Editing a nanobody against a bacterial haloalkane dehalogenase

The target is a bacterial haloalkane dehalogenase: MDVLRTPYERFTDLPGFPFDPHYVEVGGLRMHYLDEGPAGGDVVLLLHGEPSWSYLYRTMIPVLVDAGLRAVAIDLVGFGRSDKPADRADYTYQAHVDWTWGAVAALGLADITLVCQD

The starting nanobody, numbered sequentially along its chain, is: EVQLVESGGGLVQAGGFLRLSCELRGSTFDNSVMAWFRQAPGKEREFVAGMYKLTFYMEFVKGRFTISRDNAKSTVYLQMSSLKPEDTAIYFCARFPPGTFGFRNDGSGYWGRGTQVTVSS

Predicted starting complex, target first:
């Protein structure tokens, strides 16, 4: 699998995006996520759609954190700060399911409120 | 009765290598969601690496550890290299039933007693 990684320098100085980056490796690919708010807080999982990434949720995250919630936003494989397989044939629906399951699994998230964008 | 038996821990100098093993007894190993967690003194237990259809690693691993499985032996391994003093912890093997979402640190699943890894500087 040929994999592209956007240099971190392309993400510096983003307006309204002060959140620390976090990473998990899933199937040899690095996936980026945000994890803001109290560690014991009820979890809100924020999933972006095409062509966006976790930046989409930059204004929602502080609102959730101020409400005492734990906001977790994942960049899907191929988007944002996550690794980007170069071959379109690697992007099947099942591959996205397995990758995203892996990120959620590695974080140990349970009892999730899901927010998503079409 | 489901049992997980860890082995392979020990004392090693920084930069060293260890291979942890975890044998699953009393249940079907195939398609099991298997994971390694660790707990340093005074800290909460944290996820290190997991395996189901894909392998999963937290970023602090940084390519230094490799999870693998041998279905014939009902065993999952953690090959550890370039060990750092920060890796000092009790390492626990965990098994979660099929249909469990996640490598949960909430008391669910089956857990071994752990194996001590001590990395001296």
């Amino acid at each position: 699998m040929d994999v592209l990684r956007t240099p971190y320098e392309r993400f510096t100085d983003l307006p309204g995006f002060p959140f620390d980056p976090h990473y998990v490796e899933v199937g040899g690919l690095r996936m980026h996520y945000l994890d803001e708010g109290p560690a014991g807080g009820d979890v809100v999982l924020l999933l972006h759609g095409e062509p966006s990434w976790s930046y989409l949720y930059r204004t929602m995250i502080p609102v959730l954190v101020d409400a005492g919630l734990r906001a977790v936003a994942i960049d899907l494989v191929g988007f944002g700060r996550s690794d980007k397989p170069a071959d379109r044939a690697d992007y099947t629906y099942q591959a996205h399911v397995d990758w995203t399951w892996g990120a959620v699994a590695a974080l140990g998230l349970a009892d999730i409120t899901l927010v998503c964008q079409d | 009765e489901v049992q997980l038996v860890e082995s392979g821990g020990g004392l090693v100098q920084a930069g060293g290598f260890l291979r942890l093993s975890c044998e699953l007894r009393g249940s079907t190993f195939d398609n099991s969601v298997m994971a390694w967690f660790r707990q340093a003194p005074g800290k909460e237990r944290e996820f290190v690496a997991g395996m189901y259809k894909l392998t999963f690693y937290m970023e602090f691993v940084k390519g230094r550890f490799t999870i693998s499985r041998d279905n014939a032996k009902s065993t999952v391994y953690l090959q550890m290299s370039s060990l750092k003093p920060e890796d000092t912890a009790i390492y626990f093997c965990a098994r979660f039933p099929p249909g469990t979402f996640g490598f949960r640190n909430d008391g669910s699943g089956y857990w071994g007693r752990g194996t001590q890894v001590t990395v001296s500087s």

All structures and binding outcomes described here come from computation, and none has been measured.

The first step is Y52N/T55R/F103Y. In the binder's CDR2, Tyr52 rests against target Trp101 and Thr55 forms a backbone hydrogen bond with target Gly27. In CDR3, Phe103 contacts target Trp101, Ala105 and Ala106 and bonds to the Ala105 backbone. Predicted affinity decreases, and the starting sequence remains the working design. The variant has no reliable placement, though added polarity at two hydrophobic contacts is a plausible cost.

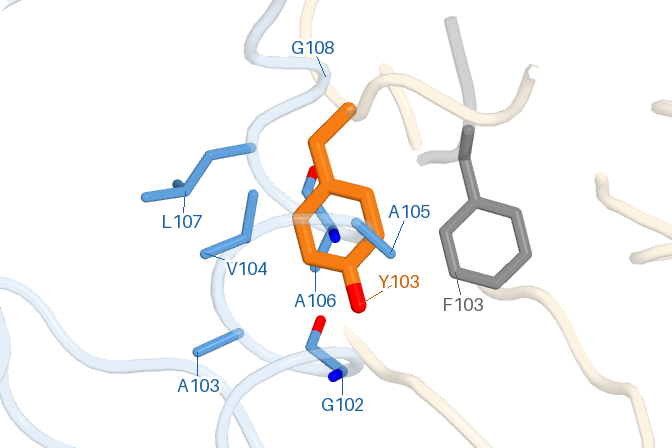
F103Y near target Ala105 and Ala106, overlaid on the earlier pose, with the old side chain gray, the new one orange and target residues blue. These views use one predicted model apiece and draw its polar contacts as dashes; the text goes by what most predictions agree on, which may be fewer bonds.

Y52E/T55V/Y57D changes the same two CDR2 positions along with Tyr57, which lies against target Glu25 and pairs with its backbone. Predicted affinity again decreases. No binding mode is resolved, but Asp57 would put a negative charge beside that glutamate, and Glu52 another beside the target's tryptophan.

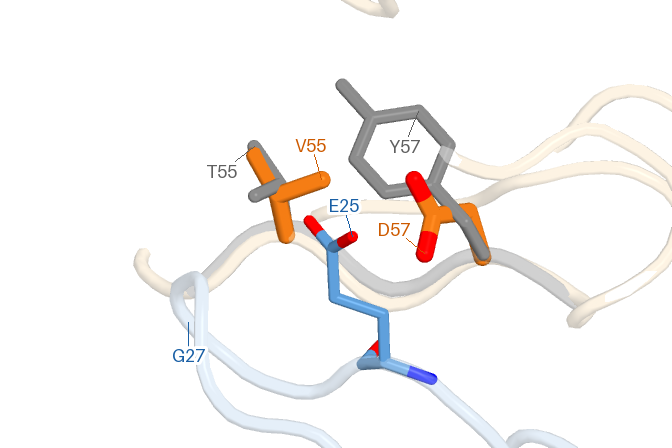
Y57D and T55V with target Glu25 and Gly27, overlaid on the earlier pose.

In L54T/F56D/T100M, Leu54 starts against target Gly27 and Asp98, Phe56 against target Val26, Trp101 and Gly102, and CDR3 Thr100 only grazes target Trp101. The result is a decrease in predicted affinity. The complex is uncertain, although a carboxylate seems a poor substitute for a ring in such nonpolar surroundings.

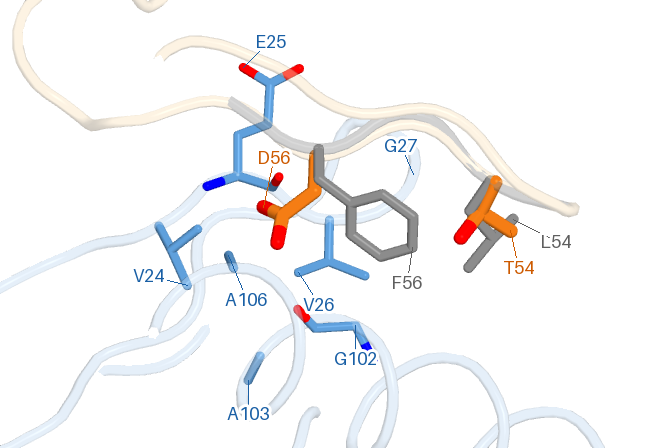
F56D and L54T near target Val26, Gly27 and Gly102, overlaid on the earlier pose.

Y57F/F103Q removes the hydroxyl from the binder ring beside target Glu25 and replaces the ring on target Trp101, Ala105 and Ala106. Predicted affinity decreases, with no dependable pose. Glutamine may suit the helical alanines poorly, but the two edits are not separated.

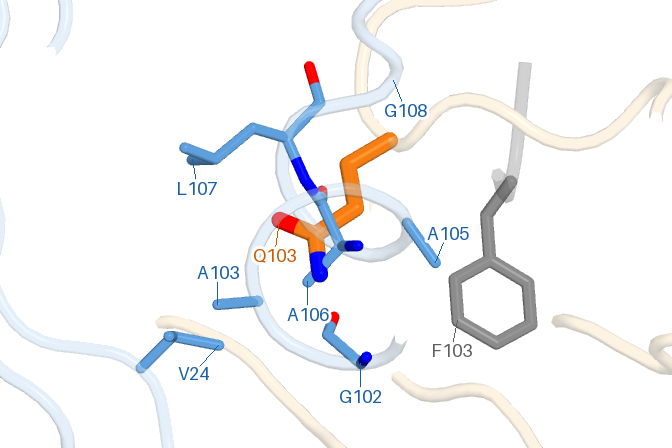
F103Q near target Ala105 and Ala106, overlaid on the earlier pose.

Y52S/T55Y/F56W shrinks one binder residue touching target Trp101, enlarges another, and adds a ring at the backbone link to target Gly27. For this combination, predicted affinity decreases. The arrangement is unresolved; lost packing at 52 and crowding at 55 or 56 are both possible.

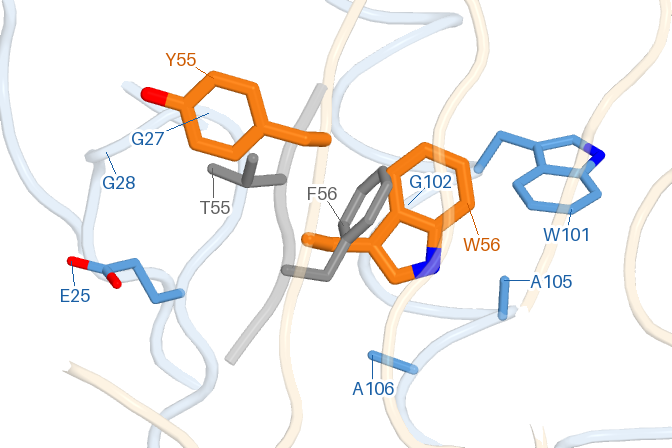
F56W and T55Y with target Gly27, Trp101 and Gly102.

The next step, T55H/F101M, alters the threonine bonded to target Gly27 and the binder's CDR3 Phe101, which leans on target Trp101. Predicted affinity decreases, and no trustworthy contacts emerge to explain it. Histidine retains the backbone groups that make the bond, so any harm from it would probably be indirect.

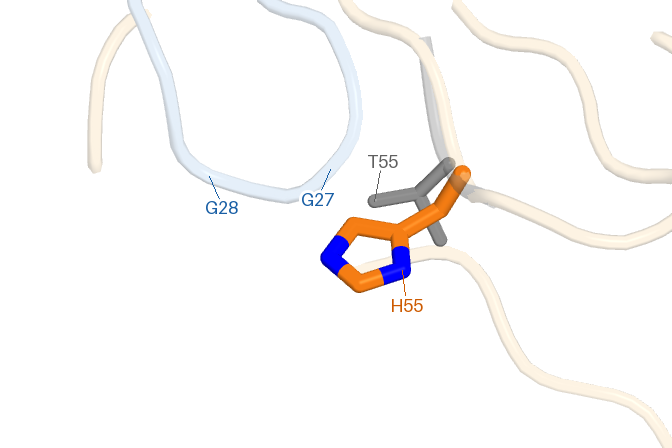
T55H beside target Gly27 and Gly28.

Y52V/G102L replaces the tyrosine on target Trp101 and a CDR3 glycine that just brushes target Trp101 and Ala105. A decrease in predicted affinity follows, without a settled pose. Valine covers less surface than tyrosine, and leucine may not fit the space or backbone shape that glycine allows.

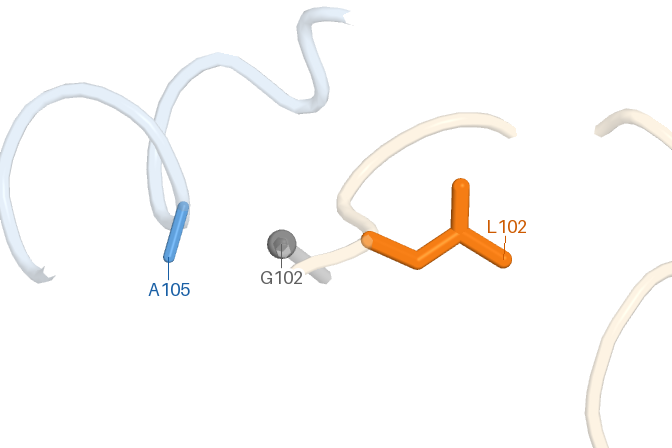
G102L near target Ala105, overlaid on the earlier pose.

Y57F/F101Y/F103I changes the binder ring beside target Glu25 and both CDR3 rings on target Trp101. Predicted affinity is essentially unchanged, and the working design stays as it is. Phe57 preserves the Glu25 contacts, while Tyr101 only skims target Leu109. Ile103 retains its packing and backbone bond with target Ala105 but gives up Trp101 and Ala106. Binder Phe56 extends to both alanines and Leu54 to target Val26, which may offset the losses. This result also makes glutamine the likelier culprit in Y57F/F103Q.

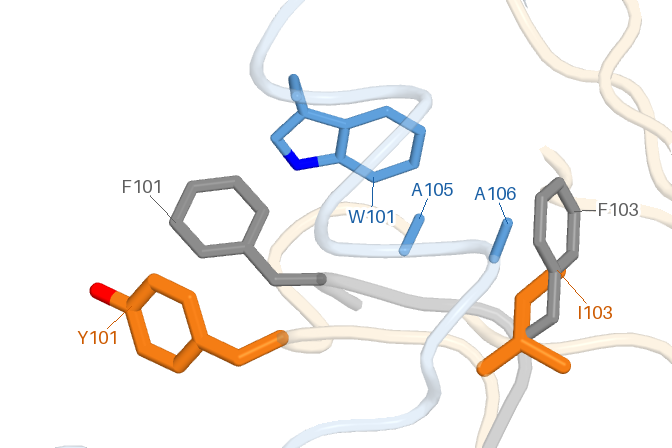
F103I and F101Y with target Trp101, Ala105 and Ala106.

L54N/F101L acts on the leucine against target Gly27 and Asp98 and the phenylalanine against target Trp101. Here predicted affinity decreases. The binder cannot be placed with confidence, though the loss of nonpolar surface at 54 is one candidate cause.

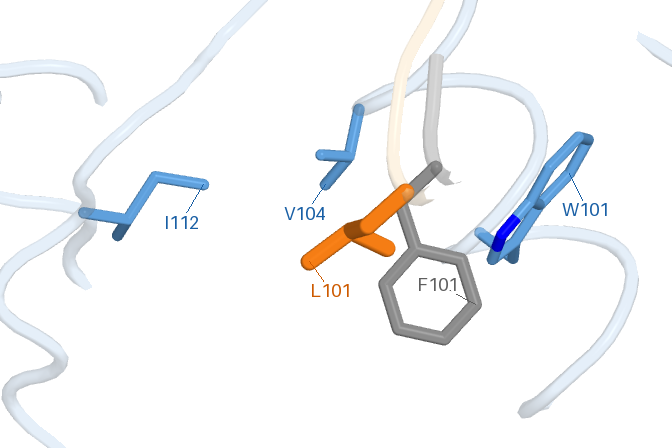
F101L with target Trp101, Val104 and Ile112.

K53R/F103L/R104N involves three binder sites. Lys53 in CDR2 forms a salt bridge with target Asp98, Phe103 covers target Trp101, Ala105 and Ala106, and Arg104 in CDR3 lightly touches target Gly108 and Ala110. Predicted affinity increases greatly, and this variant becomes the working design. Arg53 keeps the salt bridge and also packs against Asp98, as its broad guanidinium group permits. Leu103 holds Ala105 by packing and a backbone bond, binder Phe56 spreads onto Ala105 and Ala106, and Asn104 remains peripheral. A closer fit along the target helix may explain the gain, but no single edit can be credited.

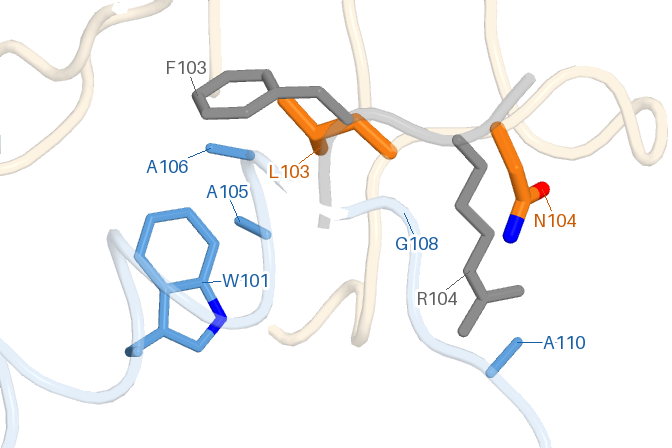
F103L and R104N with target Trp101, Ala105, Ala106, Gly108 and Ala110.

R53K/G107A returns lysine to the salt bridge with target Asp98 and adds a methyl group to a CDR3 glycine with no lasting target contact. Predicted affinity decreases sharply, leaving no credible pose. Arginine's extra packing may matter, or alanine may disturb the loop.

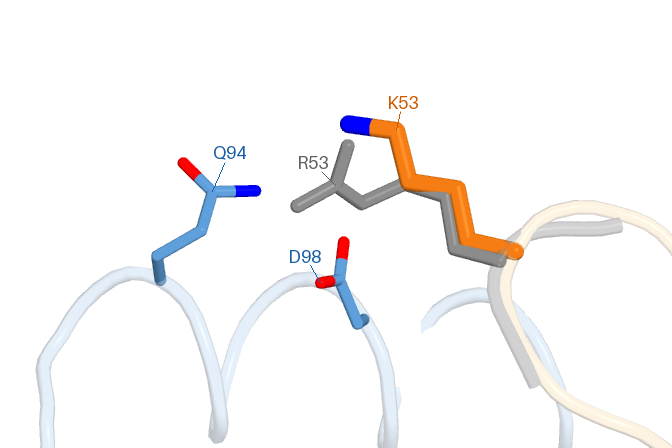
R53K with target Gln94 and Asp98.

Y52T/L54A/N104Q edits the tyrosine on target Trp101, the leucine that now touches target Val26, Gly27, Asp98 and Trp99, and the asparagine near target Gly108. The decrease in predicted affinity is large. Although the complex is unresolved, shortening both CDR2 side chains would probably leave gaps.

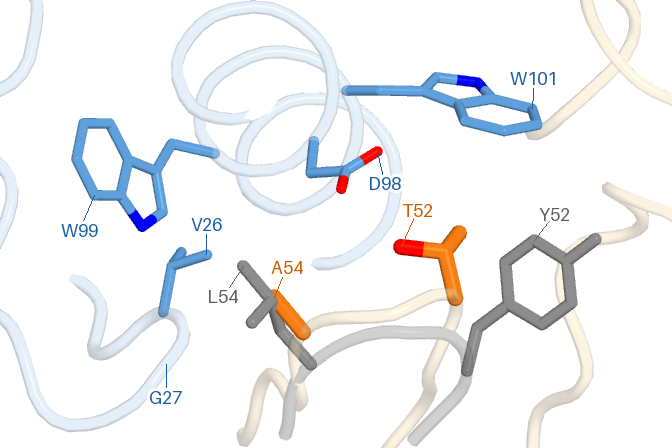
L54A and Y52T with target Val26, Gly27, Asp98, Trp99 and Trp101.

F101I/N105P changes two CDR3 residues: Phe101, by now only grazing target Leu109, and Asn105, which has no persistent target contact. Predicted affinity increases, and both edits enter the working design. Ile101 lightly touches a nonpolar patch of target Trp101, Val104, Leu109 and Ile112. Pro105 stays clear of the target, while binder Asn104 now packs against target Gly108. Isoleucine may fit the patch better, or proline may steady the loop by restricting its backbone.

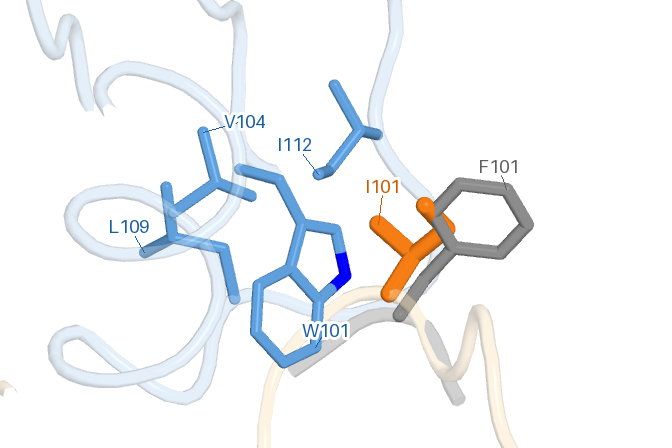
F101I with target Trp101, Val104, Leu109 and Ile112.

Y57R/N104I replaces the tyrosine beside target Glu25 and the asparagine that now both packs on target Gly108 and hydrogen-bonds to its backbone. Predicted affinity decreases substantially, and the placement becomes uncertain. Isoleucine has no side-chain group to make that bond, and any attraction between arginine and Glu25 appears insufficient to rescue the pair.

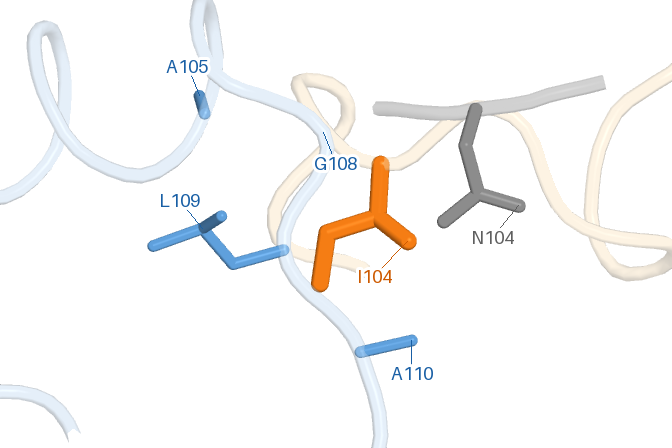
N104I near target Gly108 and Ala110, overlaid on the earlier pose.

F56G/G102S/L103Y removes the binder ring spanning target Val26, Trp101, Gly102, Ala105 and Ala106. It also changes the glycine skirting target Val104, Ala105, Gly108 and Leu109, and the leucine on target Ala105. There is a steep decrease in predicted affinity, and the binder shifts. Ser102 reaches target Ala110 and bonds to the Ile112 backbone, while Tyr103 engages target Ala105, Gly108 and Leu109. Gly56 makes no stable contact, however, and binder Val33 and Tyr57 lose target Trp101 and Glu25, respectively. The new contacts apparently cannot replace the CDR2 anchor.

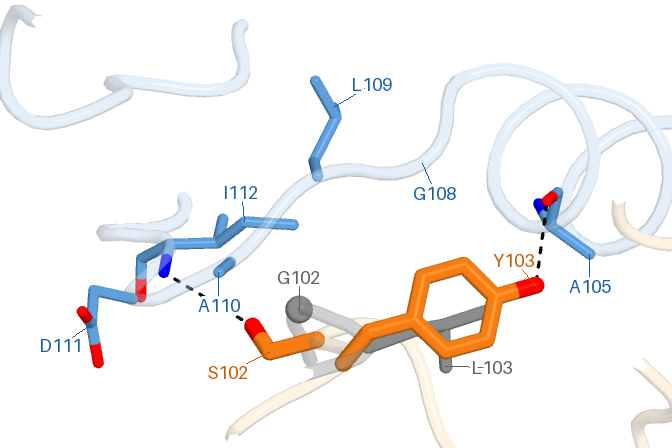
L103Y and G102S with target Ala105, Gly108, Leu109, Ala110 and Ile112, with the old binder overlaid on the new pose.

V33N/R53K/Y57G alters CDR1 Val33, which rests on target Trp101, together with the binder's partners for target Asp98 and Glu25. Predicted affinity decreases markedly, with no clear binding mode. The edits reduce nonpolar surface, and glycine may loosen the backbone pairing with Glu25.

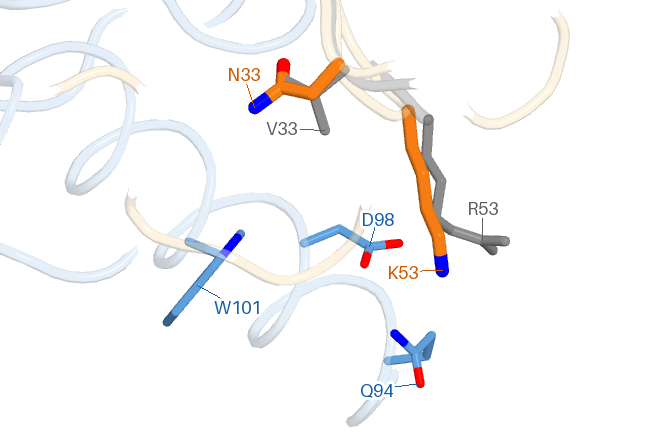
R53K and V33N with target Gln94, Asp98 and Trp101.

V33L/Y52M/Y57K keeps two binder residues on target Trp101 hydrophobic but reshapes them, and puts a positive charge at the contact with target Glu25. A large decrease in predicted affinity results. No pose is reliable, but hydrophobicity and complementary charge seem not to suffice without the appropriate shape.

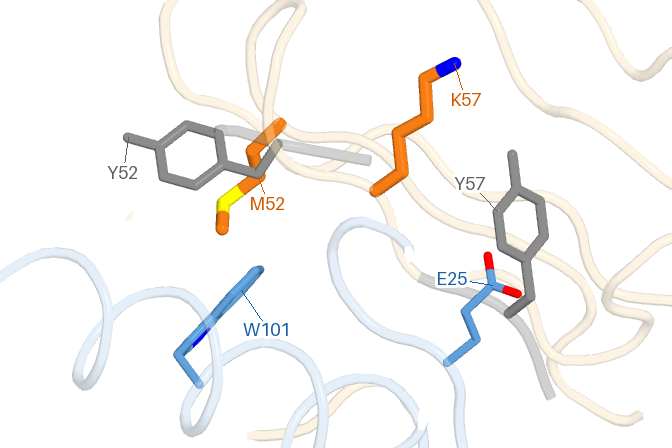
Y57K and Y52M with target Glu25 and Trp101, overlaid on the earlier pose.

Y57F/L103I makes conservative changes to the tyrosine at target Glu25 and the leucine bonded to the target Ala105 backbone. Predicted affinity decreases strongly. Phe57 keeps its contacts, and Ile103 packs on target Trp101 and Ala105 but lacks the backbone bond. Binder Asn104 loses its packing on target Gly108, and binder Lys62 approaches the like-charged target Arg5. Phe57 and Ile103 were tolerated together earlier, with the bond intact, so their effect probably depends on the surrounding loop.

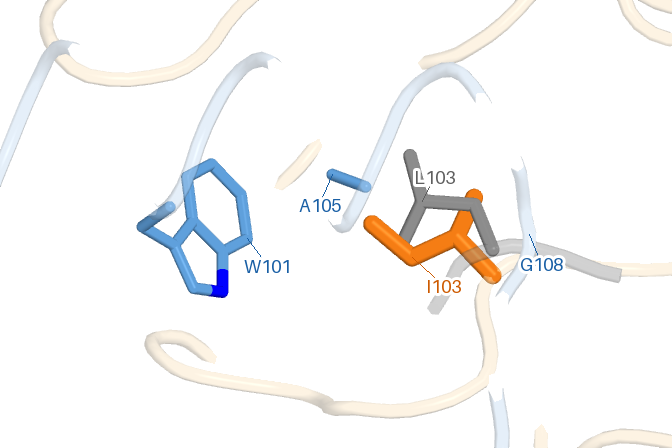
L103I with target Trp101, Ala105 and Gly108.

R53N/F56Y neutralizes the binder's salt bridge to target Asp98 and adds a hydroxyl to the ring between target Val26 and the helix. Predicted affinity decreases by a wide margin. Asn53 scarcely reaches Asp98. Tyr56 keeps target Val26, Trp101 and Gly102 but loses Ala105 and Ala106, and binder Met58 also loses Ala106. The missing charge pair and the reduced packing may both contribute.

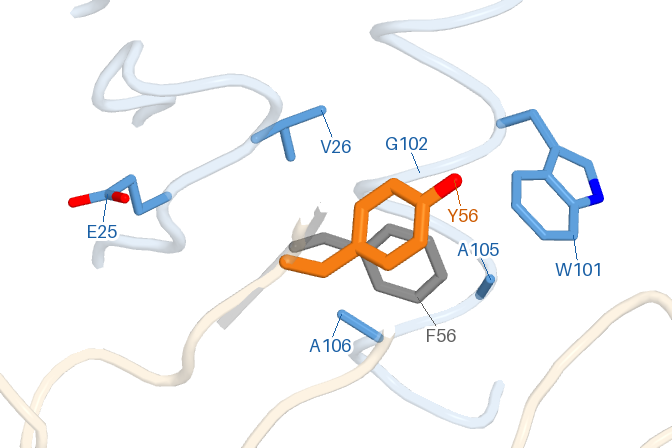
F56Y with target Val26, Trp101, Gly102, Ala105 and Ala106.

The best design overall carries K53R/F101I/F103L/R104N/N105P. Its modelled interface is confident, and its predicted affinity is far above that of the starting nanobody.

Its sequence is: EVQLVESGGGLVQAGGFLRLSCELRGSTFDNSVMAWFRQAPGKEREFVAGMYRLTFYMEFVKGRFTISRDNAKSTVYLQMSSLKPEDTAIYFCARFPPGTIGLNPDGSGYWGRGTQVTVSS

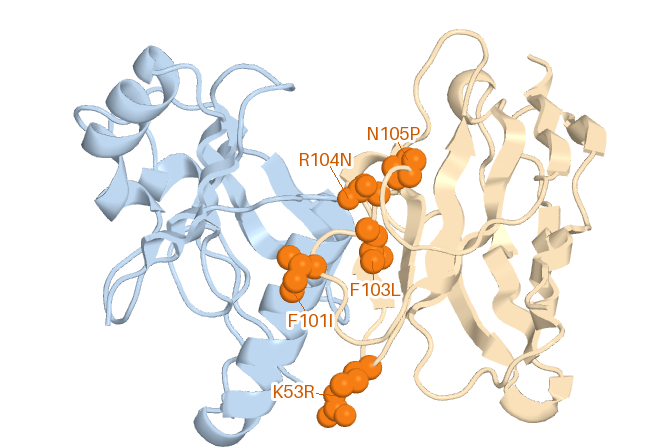
The whole final complex, with the target pale blue, the binder pale orange and side chains that differ from the start as orange spheres.

The predictions favor a binder that pairs with the target's edge around Glu25 and Gly27 while covering the helix from Asp98 to Ala106. In CDR2, this means backbone bonds from Thr55 and an aromatic residue at 57, arginine at 53 for target Asp98, leucine at 54, and phenylalanine at 56 between strand and helix. Binder Val33 and Tyr52 pack on target Trp101, which also bonds to the binder Thr100 backbone, while binder Phe47 and Met58 cover target Ala106. In CDR3, the favored combination is Ile101, a Leu103 that keeps its backbone bond to target Ala105, a polar Asn104 at target Gly108, and Pro105.

Because every step combines edits, these preferences are inferences. The predictions argue against shrinking the CDR2 hydrophobic residues or making them polar, removing the positive charge at binder position 53, placing a charge of either sign at 57, and replacing the CDR3 glycines at 102 and 107. They also favor checking even conservative edits for their effect on the backbone hydrogen bonds.